# Changes to a nanobody against a streptococcal thioredoxin domain-containing protein

The target was a thioredoxin domain-containing protein from Streptococcus: MRPKEKETSMTFEEIVANFIPSSVAEVTSAIASGKDMIVFLGRSSCPYCRRFAPKLAQVATDNQKEVYFVDSENAADAAELAAFRENYQLVTVPALLVSYDQHQRAVCDSSLTPDDILAFLTRE

The starting nanobody (VHH), numbered sequentially rather than by an antibody scheme, was: QLQLVESGGGLVQAGGSLRLSCTASGSSDDMGWFRQGPGKEREFVAVIDLYSGDTYYVDSVKGRFTISRDNAKNTLYLQMNSLKSEDTAVYYCAAIRKGYIIEFYWGKGTRVTVSS

A model of the two together, with the target as the first chain:
Amino acid sequence: MRPKEKETSMTFEEIVANFIPSSVAEVTSAIASGKDMIVFLGRSSCPYCRRFAPKLAQVATDNQKEVYFVDSENAADAAELAAFRENYQLVTVPALLVSYDQHQRAVCDSSLTPDDILAFLTRE
Amino acid sequence: QLQLVESGGGLVQAGGSLRLSCTASGSSDDMGWFRQGPGKEREFVAVIDLYSGDTYYVDSVKGRFTISRDNAKNTLYLQMNSLKSEDTAVYYCAAIRKGYIIEFYWGKGTRVTVSS
């Protein structure tokens, strides 16, 4: 364990602090009410999530997009989380879900570039 | 935009039957039914792959519910027999367009109440 410059790299927790932490119930309620939603599902223990989150945070900040974060390891949500993932086919993490009215789009791909993320977040 | 409109919900006695319908404004890869009971999360009920005709059901409805499609009318059906009070829910039609990005379209739902 070295006492080096931890400040030169951001932790997953520091990156997701830019997002709105949410329970599955809050997200599903907001979608049901017709609110436009961008939802990031992930966990700190996943290397792919740690690679993806900085790209998403940068795109969201640059484009003034509000992102809701659901922790895939939150034990309090376990049953609701399983149903949520099944309902939207969020097979792996990181997962990104965009909801607009009665239409949702989902992708599970940590390799998306920032331009790909922006394209996914915007309507055609 | 793909639009889905459900119909056929209502009040029925336990042991009875209902047939739900869902008319779609366009094509998709899968169509299915989900339901949300009082105080519960939305749960899967049945799905049909529109190309193969393969069907899949949640265990609690197997043998009682049948999903089918009328291609000429672009209409999805759910025949619900031997209804139980636990089948009480709002039933939602869903359509899934599969590609690199998965897209989900939902109807507004139709209410089914099973009385004992």

Binding was never measured, and every structure and outcome here is a computed prediction.

## I102D and E103D

In the starting design, binder I102 made a backbone hydrogen bond with target A106. Binder E103 hydrogen-bonded to target H103 and lay against both it and R105. Changing both to aspartate was predicted to impair binding severely. The model could not place the mutant reliably, and this pair alone could not show which change was responsible.

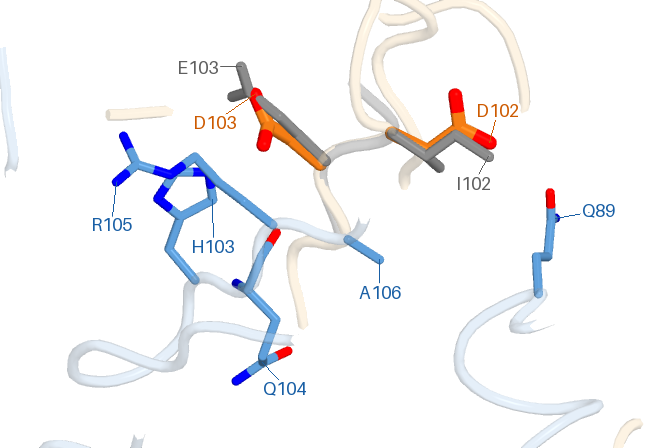
I102D and E103D laid onto the earlier pose, with old side chains in gray, new ones in orange, and target Q89, H103, R105 and A106 in blue. Only one of the repeated predictions is pictured each time, with dashes for its possible hydrogen bonds; some don't hold up in repeat predictions, and the text doesn't count them.

## I96Y and Y100N

Binder I96 only grazed target Q89, whereas Y100 rested against target V107, D109 and L112 and hydrogen-bonded to D109. Predicted affinity fell with this pair, and no dependable complex emerged. Losing the ring at 100 was a plausible cause, though added bulk at 96 could also have mattered.

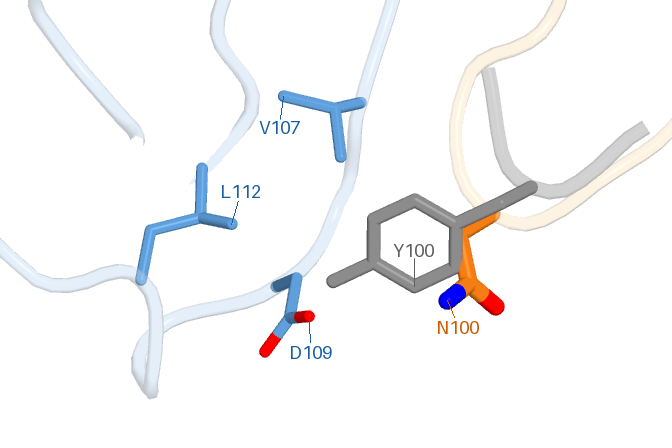
Y100N beside target V107, D109 and L112.

## Y100L

This mutant replaced only the tyrosine facing target V107, D109 and L112. The change was expected to hurt, and the binding geometry became uncertain. Hydrophobicity alone seemed insufficient here, perhaps because leucine lacks tyrosine's reach, flat ring and hydroxyl.

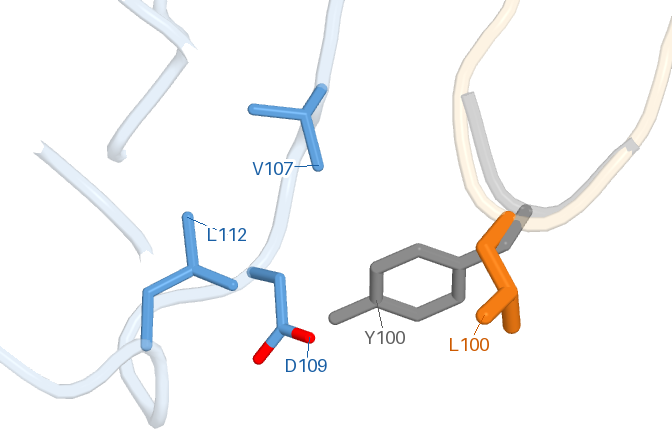
Y100L beside target V107, D109 and L112.

## F104L

Binder F104 nestled against target Y88, Q89 and Q104, and its backbone paired with that of Q104. With leucine, predicted affinity stayed about level, so the starting design remained the current lead. L104 kept the backbone bond and the Y88 contact. Binder I102 now reached target Q89, while Y100 lost target L112 and I101 lost target R105. A smaller hydrophobic residue apparently preserved what mattered most.

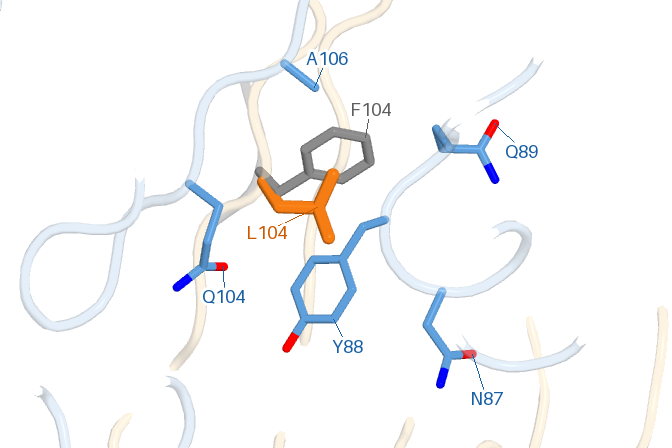
F104L among target N87, Y88, Q89, Q104 and A106.

## F104L and Y105G

The same leucine was paired with glycine in place of binder Y105, which had touched and hydrogen-bonded to target H103. Predicted affinity fell sharply, and the model found no convincing arrangement. Since F104L alone was tolerated, suspicion fell on the glycine, which removed the side chain covering H103 and may have loosened the backbone.

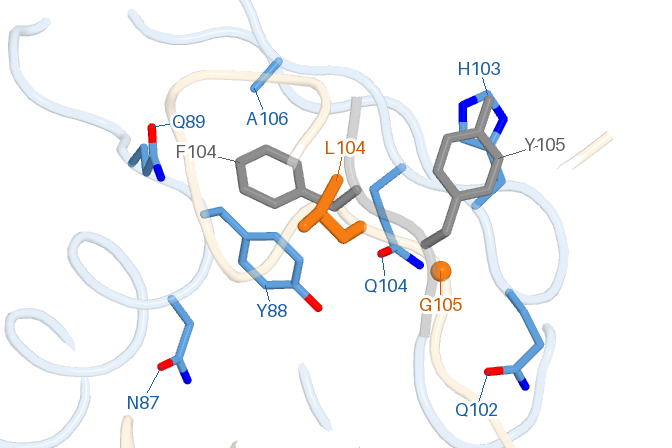
F104L and Y105G laid onto the earlier pose, near target Y88, Q89, H103 and Q104.

## E103D

Here the only change shortened the binder glutamate that contacted target H103 and R105. It was expected neither to help nor to hurt, and was not kept. D103 retained both contacts and the hydrogen bond to H103, although binder Y105 lost its own bond to that histidine. This suggested that I102D had been the trouble in the first mutant.

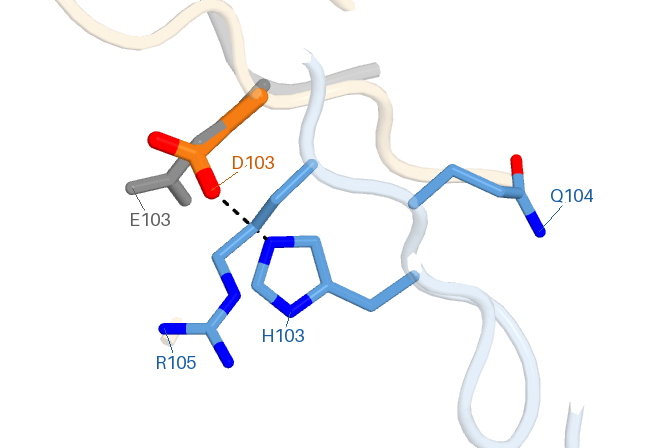
E103D beside target H103, Q104 and R105.

## T55K and E103D

This mutant combined E103D with a change at binder T55, which had no consistent contact with the target. Predicted affinity was essentially unchanged. K55 found no steady partner either, which probably explained its lack of effect. D103 still engaged target H103, though no longer R105.

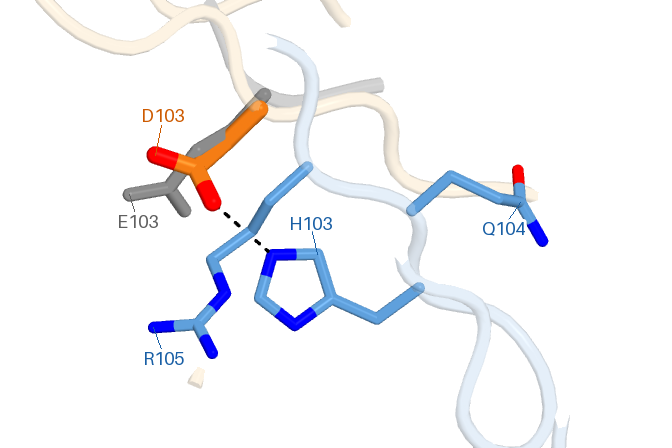
E103D in the double mutant, with target H103, Q104 and R105.

## I102D and F104L

Both changes fell on binder residues whose backbones paired with the target, I102 with A106 and F104 with Q104. Together they were expected to hurt badly, and no trustworthy pose was found. I102D had now fared poorly alongside two separately tolerated changes. A likely reason was the cost of partly burying a charge, or aspartate's weak preference for strand geometry.

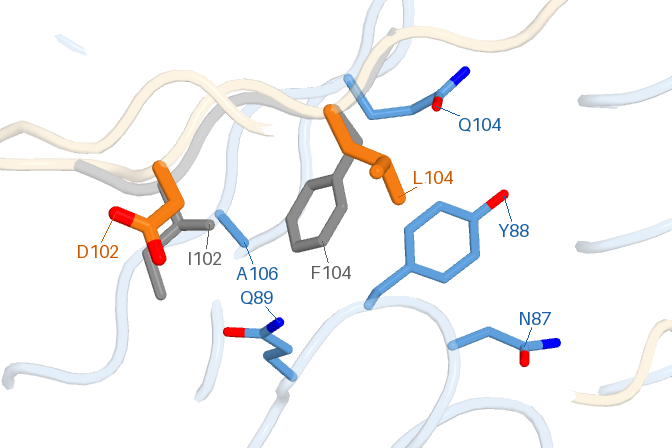
I102D and F104L laid onto the earlier pose, near target Y88, Q89, Q104 and A106.

## I96L

Binder I96, in marginal contact with target Q89, became leucine. Predicted binding hardly moved. L96 made no persistent target contact, consistent with a position at the edge of the interface.

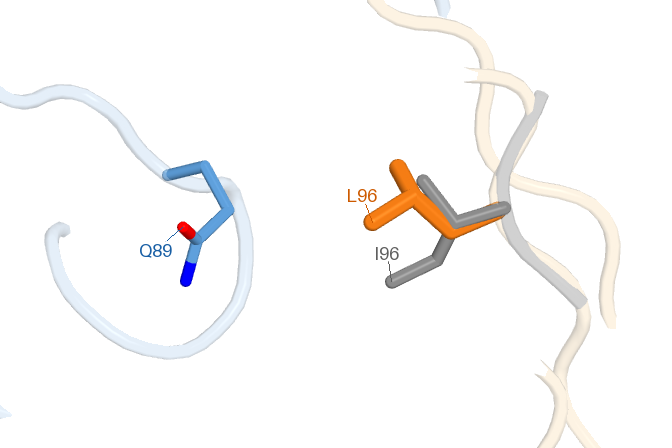
I96L near target Q89.

## I102T

Threonine replaced the binder isoleucine whose backbone bonded to target A106. Predicted affinity held steady, leaving the starting design as the current lead. T102 kept that bond. Threonine is uncharged and, like isoleucine, branched in a way that suits strands, which may be why it was tolerated where aspartate seemed not to be.

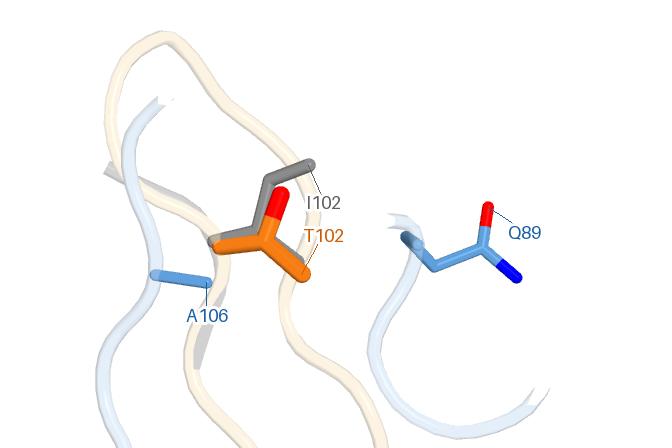
I102T near target Q89 and A106.

## I101F

Binder I101 sat against R105 on a target strand and F120 on a target helix. Phenylalanine was predicted to improve binding greatly, and this mutant became the current lead.

F101 kept both contacts and added target V107, while binder E103 gained a salt bridge with target R105. The larger ring probably filled the space between strand and helix better, offering a flat face to the arginine and an aromatic partner to F120. The gain came even though binder Y100 lost its hydrogen bond to target D109 and its packing against D109 and L112.

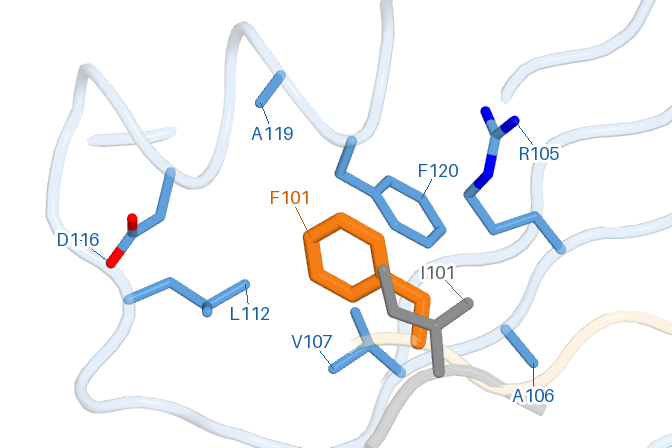
I101F among target R105, V107, L112, D116, A119 and F120.

## E103D and Y105W

In the current lead, now carrying F101, binder E103 bonded to target H103 and R105 but also lay near the like-charged target E124. Binder Y105 leaned on target H103. The two changes were expected to help, and both were carried forward.

D103 kept the hydrogen bond and salt bridge without the close approach to E124, and W105 stayed against H103. Binder R42 gained a hydrogen bond to target N87, and Y100 regained target L112. Less repulsion and a broader ring against the histidine were both plausible reasons. E103D had been neutral earlier, but neither change was tried alone with F101, so the credit could not be divided.

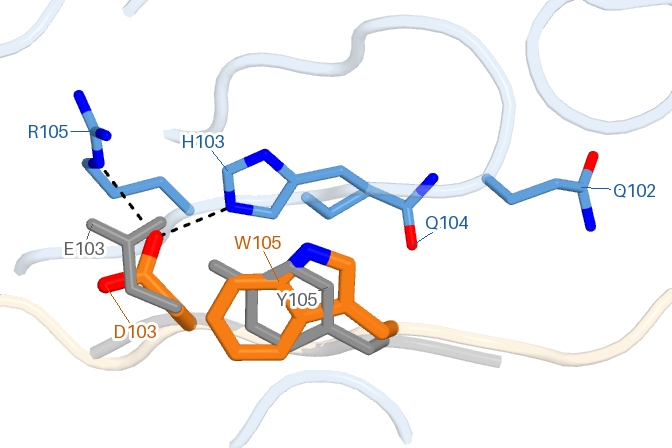
E103D and Y105W along target Q102, H103, Q104 and R105.

## D103F

Binder D103, hydrogen-bonded to target H103 and salt-bridged to target R105, became phenylalanine. Predicted affinity fell steeply. F103 still touched R105 but made neither polar interaction, and binder F101 lost contact with that arginine too. With both glutamate and aspartate accepted here, the position appeared to need a carboxylate.

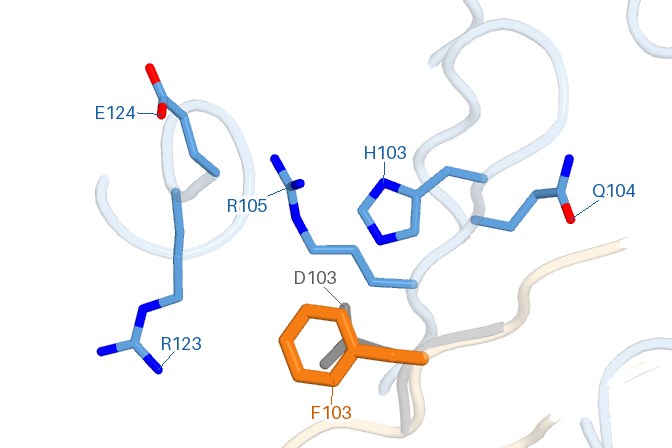
D103F near target H103, Q104, R105, R123 and E124.

## I102L

In the current lead, binder I102 contributed only its backbone bond with target A106. Predicted affinity rose with leucine, and the change was kept. L102 preserved the bond and reached target Q89. Farther away, binder F44 gained packing and a backbone hydrogen bond with target E86, and binder W106 met target N87. Leucine's different branching may have let the nanobody settle closer to that helix.

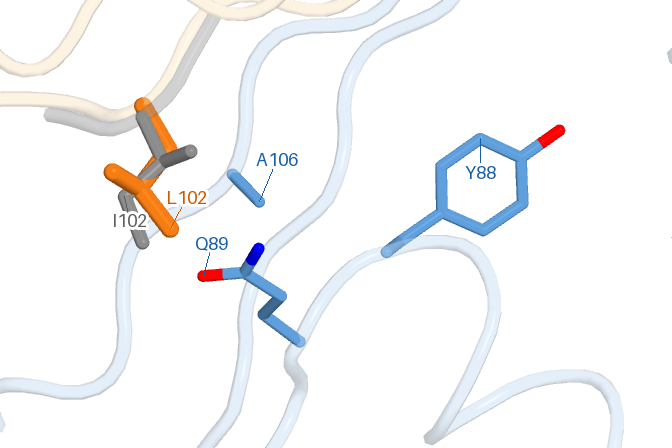
I102L near target Y88, Q89 and A106.

## W105Q

Glutamine replaced the binder tryptophan lying against target H103. This was predicted to impair binding heavily, and the model no longer settled on a clear complex. Taken with the earlier glycine mutant, it suggested that position 105 needed an aromatic ring against the histidine.

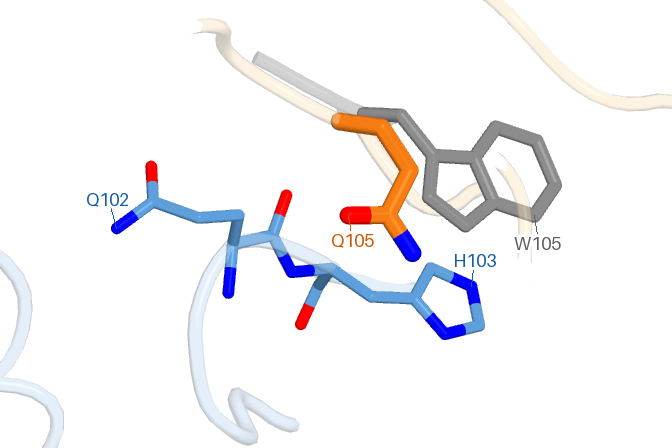
W105Q laid onto the earlier pose, beside target Q102 and H103.

## F104Y

This change added a hydroxyl to the binder ring that touched target Y88, Q89 and Q104. It was expected to hurt a great deal. Y104 kept its backbone pairing and Y88 contact, and formed hydrogen bonds to target Q89 and the backbone of Y88. However, binder F44 lost target E86, and W106 lost target N87. Since the smaller leucine had been tolerated in the starting design, the likely problem was accommodating the hydroxyl, which may have pushed the nanobody away from the helix.

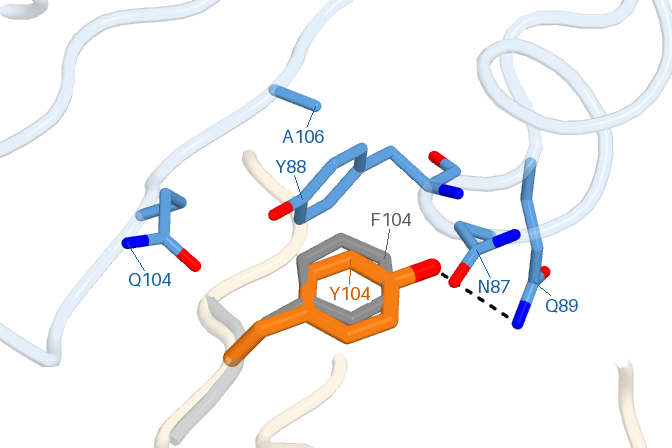
F104Y among target N87, Y88, Q89, Q104 and A106.

## I101F, I102L, E103D and Y105W together

The best design carried these four changes, with a confidently modelled interface and predicted binding far better than at the start. Its sequence was: QLQLVESGGGLVQAGGSLRLSCTASGSSDDMGWFRQGPGKEREFVAVIDLYSGDTYYVDSVKGRFTISRDNAKNTLYLQMNSLKSEDTAVYYCAAIRKGYFLDFWWGKGTRVTVSS

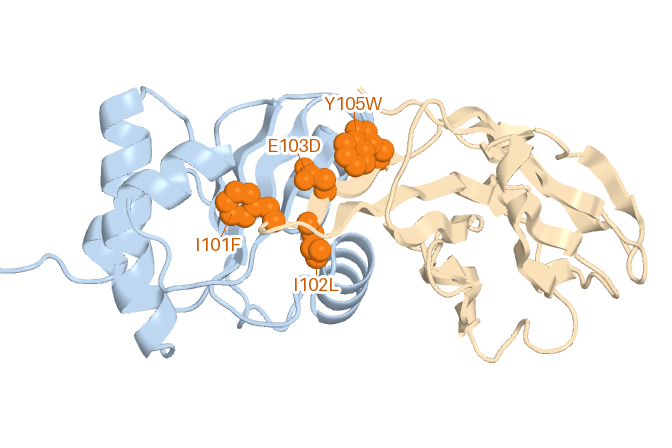
The whole final complex, with the target in pale blue, the binder in pale orange and the changed side chains as orange spheres.

The predictions favored a binder whose residues 100 to 106 ran along a target strand, with the backbones of binder 102, 104 and 106 bonded to target A106, Q104 and Q102. Binder framework residues F34, R42 and F44 added support around target E86 to Y88.

On the binder, the preferred side chains were tyrosine at 100, phenylalanine at 101 against target R105, V107 and F120, and an uncharged residue at 102, ideally leucine. Position 103 did best with an acid facing target H103 and R105, 104 with a nonpolar group against target Y88, and 105 with an aromatic ring against target H103. The predictions argued against leucine or asparagine at 100, aspartate at 102, swapping the acid at 103 for a hydrophobic ring, adding a hydroxyl at 104, and removing the ring at 105.